# Editing an antibody Fv against a Mycolicibacterium EVE domain-containing protein

Target, an EVE domain-containing protein from Mycolicibacterium: MRIDLDTLGAWVIKCNPAVTELAPMVATGRANSSWCVAENYRTRLMAPGQQVVFWVSAHRQQGIWGAGTVTAAPAPVDGALRVGVCLPLLSRPVTAAELKVVPGLAGIEPLRAPQQSNPSWLHAGEWDLVAPLLSAAR

Starting Fv, numbered sequentially along each chain: VH: QVQLQQPGADLVRPGVSVKLSCKASGYTFTGYAMNWVKQRPGQGLEWIGMIDPGEGGSRLSQKFKDKATLTVDKSSSTAYMQLSSPTSEDSAVYYCARRDHDTGTLDYWGQGTLVTVSA VL: DIVLTQSPASLTVSLGQRATISCRASKSLIIFGDNDLEWYQQKPGQPPKLLIYRASILQSGIPARFSGSGSRTDFTLTINPVEADDVATYYCQQSYSSPETFGGGTKLEIK

Folding the sequences together gives this model.
């Protein structure tokens, strides 16, 4: 399925702890406000106000650690394309293990393709299932 | 079975850069971050940094930002650390170690390469 | 940088006794209720070997006579009973923040 604005539920910004340290984000209660993204048709769709979830990979508590919105469309910074976001952390993670047991969520892109370049995405139906879990974890 | 193969020793002239290798086998190389750790003779362990072999991004300790460069060759499942402008302070055993993504720990280590920077 | 202070620097115990090694962190190591502290064993001429992760979880294949306890800034590795194979240097390590750091090590010897 190809992403368009009618099928988009939320973007997924993935953090690999091997590349980006977690402790500063935990200390402030927010993920970093700027993230590298691939230059492709997905990133040309990213715009302020769209929903974003913050995904931590390669971690014992891997899964969704935060949620928020795009604050600035992707733009070049030092030879890389970077998106602006506001991503407050949840009070607890919604783990990959919890997501896998929800019908309709076992096949979401961050679970299927953990090495996919940022951004990943959730389609509208997937977002409808994820959003209540995020509300419960705030 | 997971193995990280490192050469046992490397004799290095001062100021001549050296590239240390760590050949991985027994697992999917691109799925686990590779770490590098320094240990001077008779002393403790010092973390240098880590590299994601899938995406190629890395984190380095500030102490090593101008000393070490981490790279990978995915086709040979080999991680590299280059030491620039070595001095006697760089004489040490250098370990590579795999970071397990389920536990976040360094669960498999190479045997280490003893780097000796001649005076 | 987070400093990990191990004590004692060395200890000598008799076979069958309890050994207790302390690690104190300069900052709390908790992320979402988990302590990012590991314990490693290193024998001469060998790489370090993981014993305990998240302060208290025994790595697969490690004997139950090794245990870890503590939280936030104060952590303990306990070996009970000590066996001859335990002669080694023990390190705590934090992976909470960059740079990751190790304690100075504790050398265990048998009397």
């Amino acid at each position: 399925m190809r992403i368009d604005l009618d099928t988009l539920g939320a973007w997924v910004i993935k953090c690999n702890p091997a590349v980006t340290e977690l402790a500063p984000m935990v200390a402030t209660g927010r993920a970093n406000s700027s993230w590298c993204v691939a230059e492709n048709y997905r990133t040309r769709l990213m715009a302020p106000g769209q929903q974003v979830v913050f995904w931590v990979s390669a971690h014992r508590q891997q899964g969704i650690w935060g949620a928020g919105t795009v604050t600035a469309a992707p733009a070049p910074v030092d030879g890389a394309l970077r998106v602006g976001v506001c991503l407050p952390l949840l009070s607890r993670p919604v783990t990959a293990a919890e997501l896998k047991v929800v019908p309709g969520l076992a096949g979401i892109e961050p679970l299927r393709a953990p090495q996919q370049s940022n951004p990943s995405w959730l389609h509208a139906g997937e977002w409808d299932l994820v959003a209540p879990l995020l509300s419960a974890a705030r | 079975q997971v193995q990280l193969q490192q050469p046992g020793a490397d004799l290095v002239r001062p100021g001549v850069s050296v590239k240390l290798s760590c050949k991985a086998s027994g697992y999917t190389f691109t799925g686990y971050a590779m770490n590098w750790v320094k240990q001077r003779p008779g002393q403790g362990l010092e973390w240098i940094g880590m590299i994601d072999p899938g995406e190629g991004g890395s984190r380095l300790s500030q102490k090593f930002k101008d000393k070490a460069t981490l790279t990978v060759d995915k086709s040979s499942s080999t991680a590299y650390m280059q030491l620039s402008s070595p001095t006697s302070e760089d004489s040490a055993v250098y370990y590579c170690a795999r970071r397990d993504h389920d536990t976040g720990t360094l669960d498999y280590w190479g045997q280490g390469t003893l780097v000796t920077v001649s005076a | 940088d987070i400093v990990l202070t191990q004590s004692p620097a060395s200890l000598t115990v008799s076979l069958g006794q309890r050994a207790t090694i302390s690690c104190r962190a300069s900052k709390s190591l908790i992320i979402f209720g988990d302590n990012d502290l590991e314990w490693y064993q290193q024998k001469p001429g060998q790489p370090p070997k993981l014993l305990i992760y998240r302060a208290s979880i025994l790595q697969s294949g490690i004997p139950a006579r090794f245990s870890g306890s503590g939280s936030r800034t104060d952590f303990t590795l306990t070996i009970n009973p000590v066996e001859a194979d335990d002669v080694a240097t023990y390190y705590c390590q934090q992976s909470y923040s960059s740079p990751e750091t190790f304690g100075g090590g504790t050398k265990l010897e048998i009397k």

All structures here are predicted, and every binding outcome is computed from them rather than measured.

## Design 1: heavy-chain G54→E and R59→Q, light-chain F32→L

Heavy-chain G54→E and R59→Q in CDR-H2, with light-chain F32→L in CDR-L1, decrease predicted affinity. In the starting Fv, G54 has no steady contact, R59 hydrogen-bonds to the backbone of target P17 and lies against V19 and E21, and F32 nestles among target W65, S91, R92 and P93. The variant cannot be placed reliably. Shrinking the contacting side chains may be the cost, but the edits are not separable. The starting Fv remains the baseline.

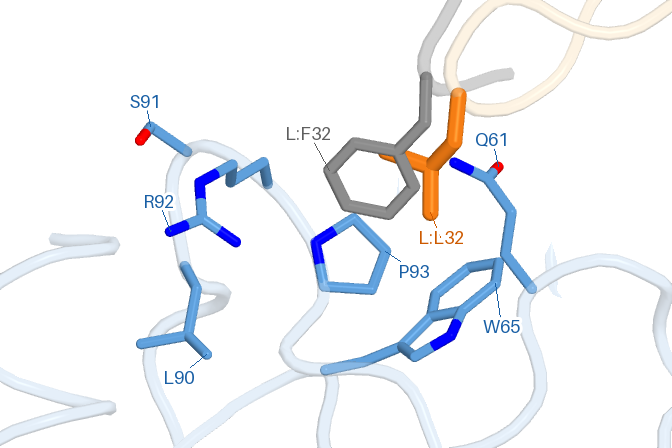
Light-chain F32→L, with the old side chain in gray, the new one in orange, and target residues including W65, R92 and P93 in blue. Here and below, any dashes link polar atoms that lie close in one sampled model; the text follows the consensus of the predictions, so the two can differ.

## Design 2: light-chain I31→L

Predicted affinity decreases with light-chain I31→L in CDR-L1. Isoleucine rests against target V26 and W65, while the leucine variant has no dependable pose. The two residues match in size and are both hydrophobic, so the position of the branch probably matters. The baseline keeps I31.

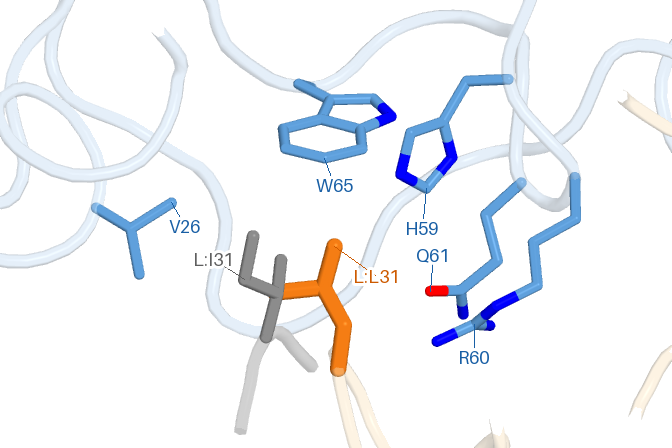
Light-chain I31→L with target V26, Q61 and W65.

## Design 3: light-chain R54→W

Light-chain R54→W in CDR-L2 lowers predicted affinity. The arginine lies against target R60 despite their shared charge, and with tryptophan the binding mode becomes uncertain. A rigid, bulky ring may fit this polar spot less well than a flexible side chain. The edit is dropped.

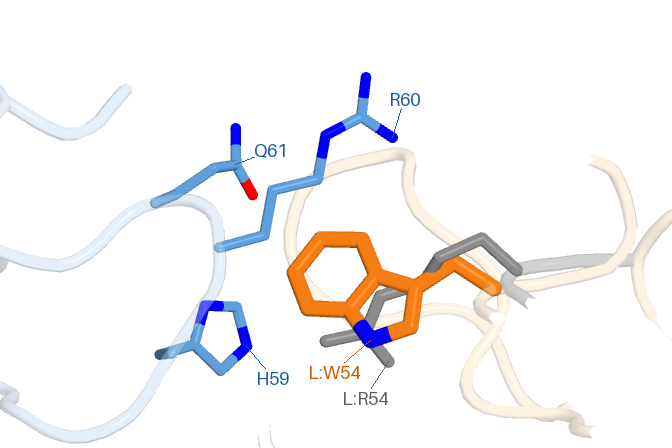
Light-chain R54→W with target H59, R60 and Q61.

## Design 4: heavy-chain R59→K and D102→Y

With heavy-chain R59→K in CDR-H2 and D102→Y in CDR-H3, predicted affinity decreases. In the baseline, R59 bonds to the target P17 backbone and D102 only grazes target R60. The variant yields no trustworthy contacts. Lysine keeps the charge but lacks arginine's flat, hydrogen-bonding guanidinium group, which could explain the loss, as could the added tyrosine. Neither edit is kept.

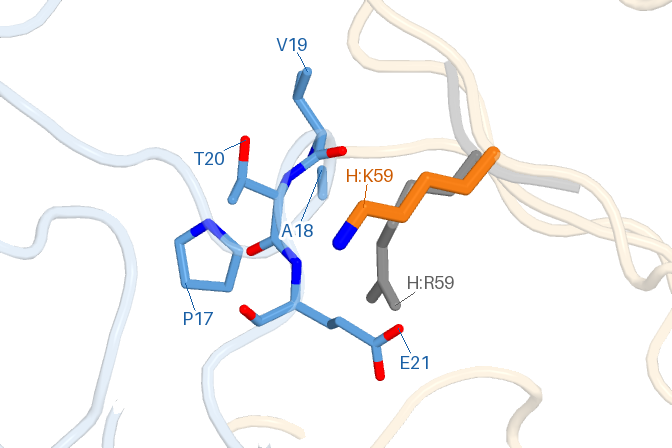
Heavy-chain R59→K, laid onto the earlier design's pose, with target P17, V19 and E21.

## Design 5: heavy-chain G104→N

Heavy-chain G104→N in CDR-H3 increases predicted affinity. Glycine makes no lasting contact, whereas asparagine just reaches target R60. Elsewhere, heavy-chain R59 gains a backbone-to-backbone hydrogen bond with target A18. The direct contact is so light that the benefit may come from a small change in how the Fv sits. This design becomes the baseline.

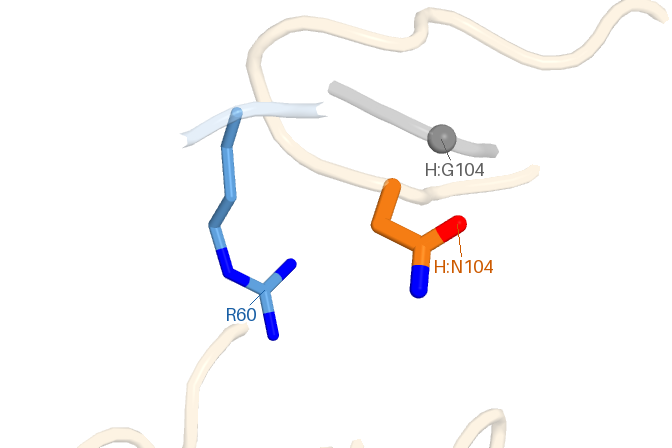
Heavy-chain G104→N with target R60.

## Design 6: light-chain I31→M

Predicted affinity increases with light-chain I31→M. In the current baseline, this CDR-L1 isoleucine packs only against target W65. Methionine keeps that contact and also reaches target L22, A23 and V26. Given the decrease with leucine, hydrophobicity alone seems insufficient: a longer, unbranched side chain probably follows this nonpolar surface better. M31 is carried forward.

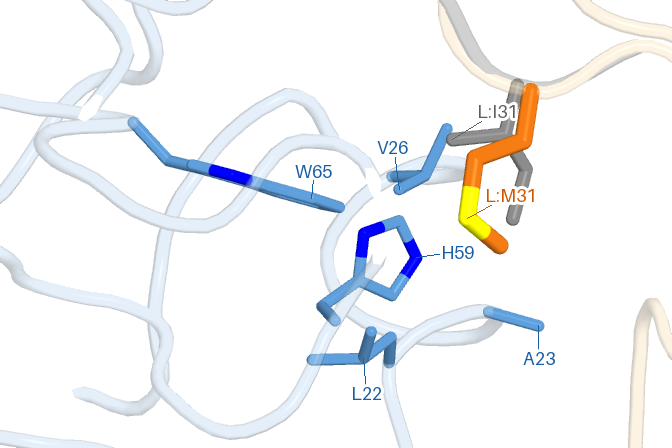
Light-chain I31→M with target L22, A23, V26 and W65.

## Design 7: heavy-chain R59→L

Heavy-chain R59→L in CDR-H2 brings a large decrease in predicted affinity. Arginine bonds to the backbones of target P17 and A18 and lies along A18, V19 and E21, while the leucine variant finds no convincing placement. This edit isolates position 59. Together with the glutamine and lysine designs, it suggests that this target loop favors arginine's reach and polar tip. R59 stays.

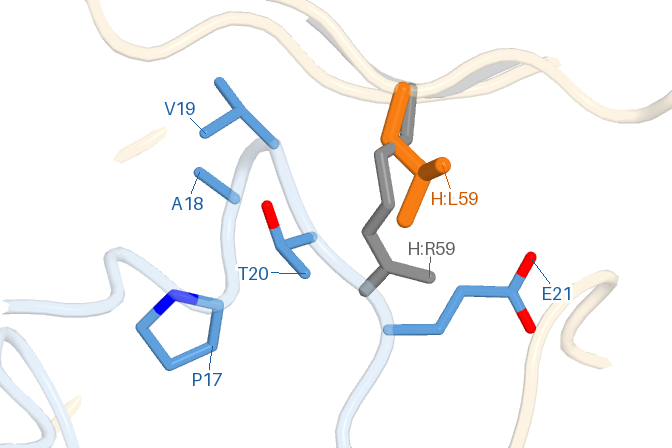
Heavy-chain R59→L with the target loop from P17 to E21.

## Design 8: heavy-chain D102→S

After heavy-chain D102→S in CDR-H3, predicted affinity increases. Both aspartate and serine merely brush target R60, so the contacts do not explain the gain. S102 joins the baseline.

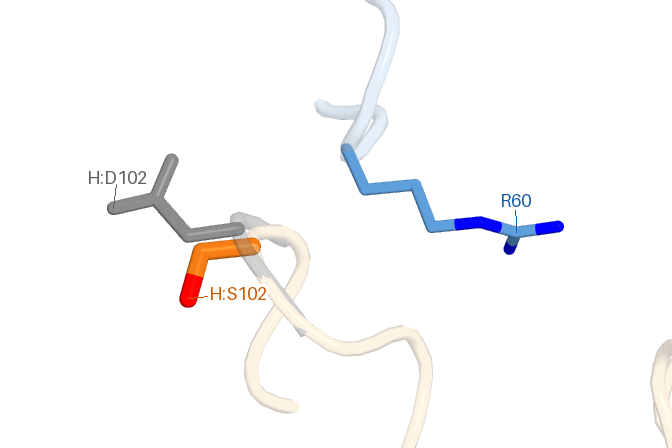
Heavy-chain D102→S with target R60.

## Design 9: heavy-chain S58→N

Heavy-chain S58→N in CDR-H2 leaves predicted affinity about the same. Either residue only skims target A18 and V19, consistent with an edge position that accepts both small polar side chains. The baseline is unchanged.

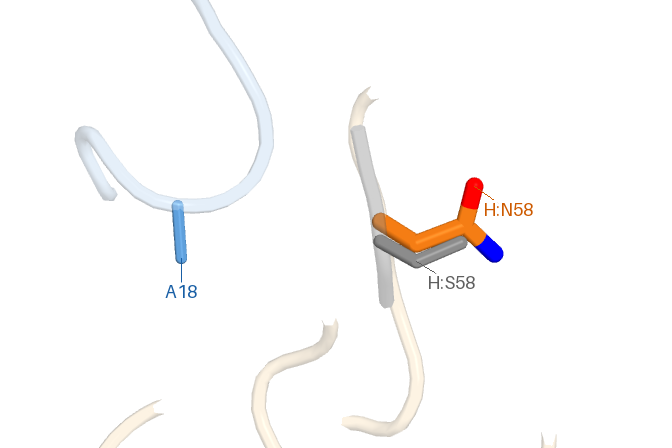
Heavy-chain S58→N with target A18.

## Design 10: heavy-chain P53→T, E55→K and S58→N

Combining heavy-chain P53→T, E55→K and S58→N in CDR-H2 increases predicted affinity. Position 53 has no steady contact before or after, and position 58 still skims target A18 and V19. Position 55 changes partners: glutamate touches and hydrogen-bonds to target N16, whereas lysine bonds to the backbone of target Q115.

Lysine's long side chain and terminal amine suit a backbone carbonyl, making it a plausible contributor. However, removing proline could also relax the loop, and only S58→N has been tried alone. All three edits enter the baseline.

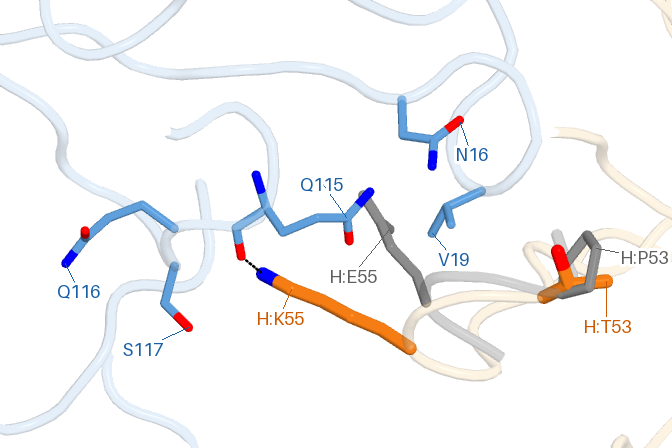
Heavy-chain E55→K and P53→T with target N16, V19 and Q115.

## Design 11: heavy-chain D52→Q

Predicted affinity decreases on making heavy-chain D52→Q in CDR-H2. Aspartate hydrogen-bonds to target N16, while glutamine leans on N16 and V19 without that bond. A hydrogen bond from the light-chain F32 backbone to target Q61 also disappears. The short carboxylate appears better placed for N16 than the longer amide, and D52 is retained.

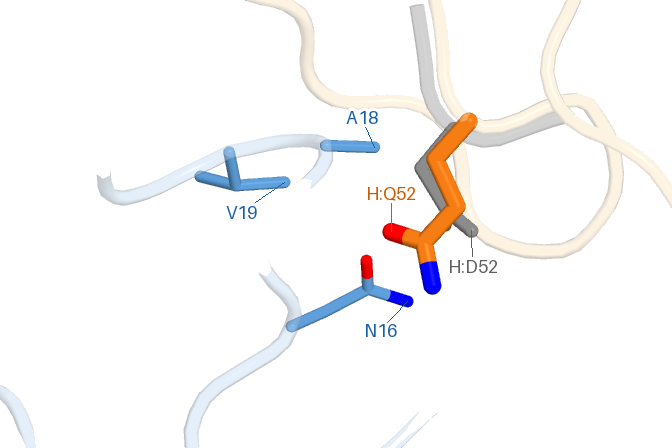
Heavy-chain D52→Q with target N16, A18 and V19.

## Design 12: light-chain I30→V

With light-chain I30→V in CDR-L1, predicted affinity is essentially unchanged. Unlike its neighbors M31 and F32, this position makes no steady target contact with either side chain, so trimming it probably costs little. The baseline keeps I30.

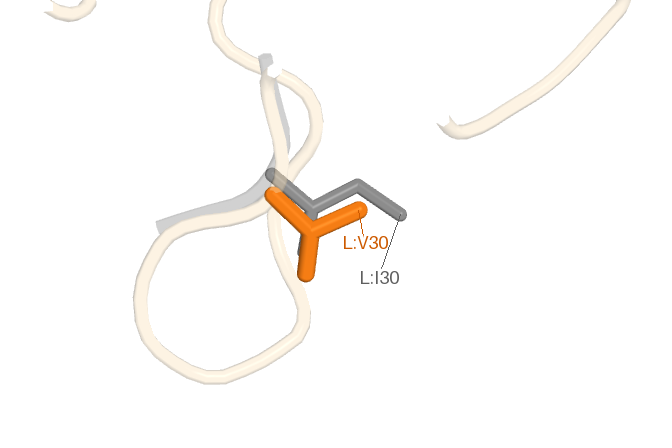
Light-chain I30→V, with no target residue near enough to draw.

## Design 13: heavy-chain D52→E and H101→Y, light-chain S97→D

Heavy-chain D52→E and H101→Y, together with light-chain S97→D, decrease predicted affinity. In CDR-H2, E52 touches target A18 but loses the bond to target N16, as glutamine does, suggesting that length matters even when charge is preserved. In CDR-H3, Y101 keeps histidine's packing against target A58 and its backbone bond with R60, and adds contact with H59.

In CDR-L3, S97 lightly touches target E21 and A23. D97 packs against A23 but brings a negative charge close to E21, and the light-chain S98 backbone loses its bond to that glutamate. Repulsion and lost bonds are plausible causes, though no edit is isolated. None is kept.

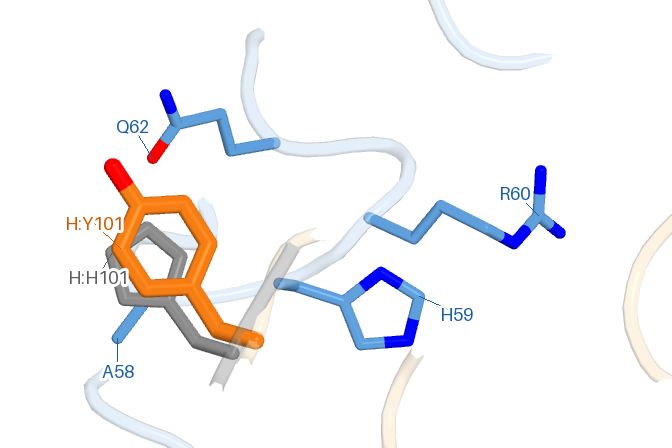
Heavy-chain H101→Y with target A58, H59 and R60.

## Design 14: heavy-chain G54→A and R99→L

Pairing heavy-chain G54→A in CDR-H2 with R99→L in CDR-H3 raises predicted affinity. Alanine gains a faint contact with target Q115, and position 99 has no steady contact either way. The larger changes lie elsewhere: heavy-chain N104 now hydrogen-bonds to target H59 and the R60 backbone, and the bond to target Q61 passes from the backbone of light-chain F32 to that of M31.

Replacing the charged R99 may let CDR-H3 settle differently, or alanine may steady CDR-H2. Their effects cannot be separated, and both are carried forward.

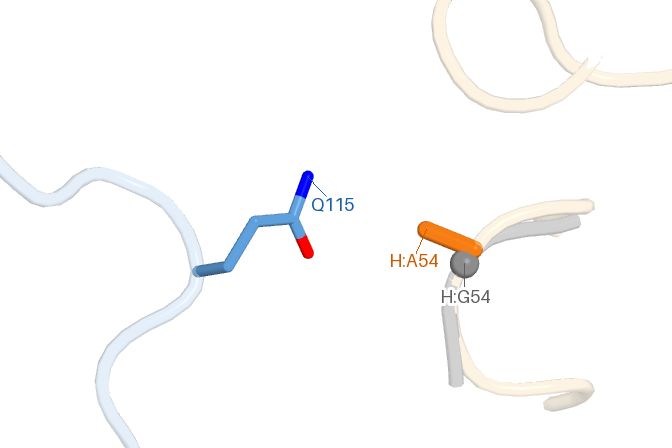
Heavy-chain G54→A with target Q115.

## Design 15: heavy-chain K55→E, light-chain D36→I and Y96→H

Heavy-chain K55→E with light-chain D36→I and Y96→H decreases predicted affinity sharply. In the baseline, K55 in CDR-H2 bonds to the target Q115 backbone, D36 in CDR-L1 forms a salt bridge with target R60, and Y96 in CDR-L3 rests on target A23. The variant has no reliable pose.

Isoleucine cannot form the salt bridge, glutamate cannot donate lysine's hydrogen bond, and histidine offers a smaller, more polar ring. Earlier baselines accommodate E55, which points tentatively to the light-chain edits or to the combination. The baseline stands.

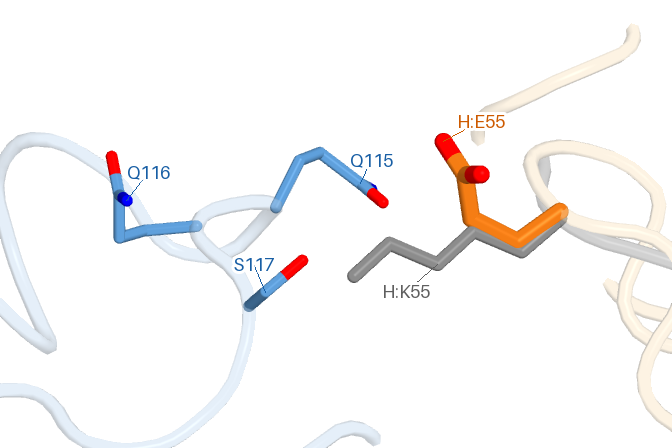
Heavy-chain K55→E, laid onto the earlier design's pose, with target Q115, Q116 and S117.

## Design 16: light-chain L29→V and I30→V

Light-chain L29→V and I30→V in CDR-L1 hold predicted affinity roughly level. Neither position engages the target steadily before or after, and the loop seems to tolerate smaller hydrophobic residues at both. The edits are not adopted.

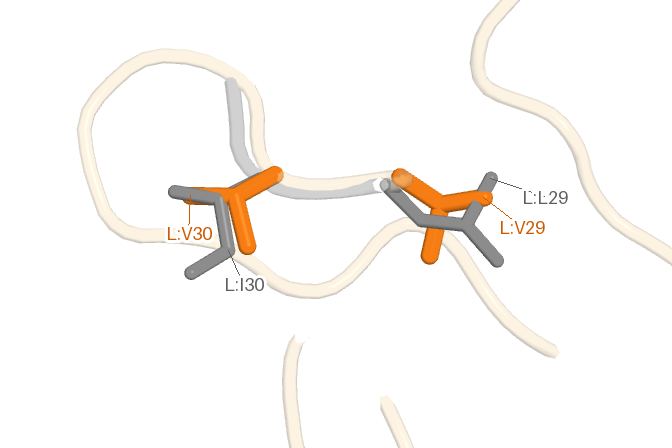
Light-chain L29→V and I30→V, with no target residue near enough to draw.

## The final baseline

Design 14 is the best overall, with a large increase in predicted affinity over the start and a confidently modelled interface. It carries heavy-chain P53→T, G54→A, E55→K, S58→N, R99→L, D102→S and G104→N, plus light-chain I31→M.

Final Fv: VH: QVQLQQPGADLVRPGVSVKLSCKASGYTFTGYAMNWVKQRPGQGLEWIGMIDTAKGGNRLSQKFKDKATLTVDKSSSTAYMQLSSPTSEDSAVYYCARLDHSTNTLDYWGQGTLVTVSA VL: DIVLTQSPASLTVSLGQRATISCRASKSLIMFGDNDLEWYQQKPGQPPKLLIYRASILQSGIPARFSGSGSRTDFTLTINPVEADDVATYYCQQSYSSPETFGGGTKLEIK

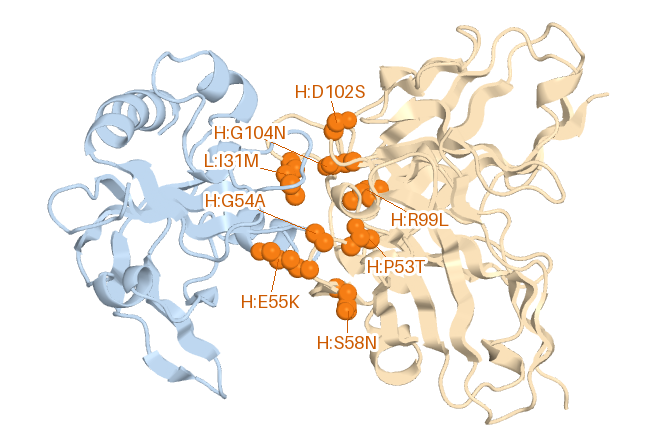
The whole final complex, with the target in pale blue, the binder in pale orange and side chains that differ from the start as orange spheres.

## What the predictions favor

Along the target loop from N16 to E21, the predictions favor well-placed hydrogen bonds: a short aspartate at heavy-chain 52 and an arginine at heavy-chain 59. Heavy-chain M50 covers target A18, the light-chain S98 backbone bonds to target E21, and heavy-chain K55 reaches target Q115 nearby.

Around target W65, they favor nonpolar side chains of matching shape. Methionine at light-chain 31 does better than isoleucine or leucine, and works alongside aromatic light-chain F32 and, over target A23, Y96.

Around target H59, R60 and Q61, the favored design supplies polar partners. Light-chain D34 and D36 form salt bridges with R60, while heavy-chain N104 and the H101 backbone add hydrogen bonds. Serine is preferred to aspartate at heavy-chain 102, for no evident contact reason.

Single edits argue against leucine at heavy-chain 59 or light-chain 31, glutamine at heavy-chain 52, and tryptophan at light-chain 54. Combined edits argue, less firmly, against shrinking light-chain F32, removing the charge of light-chain D36, or placing an acidic residue beside target E21.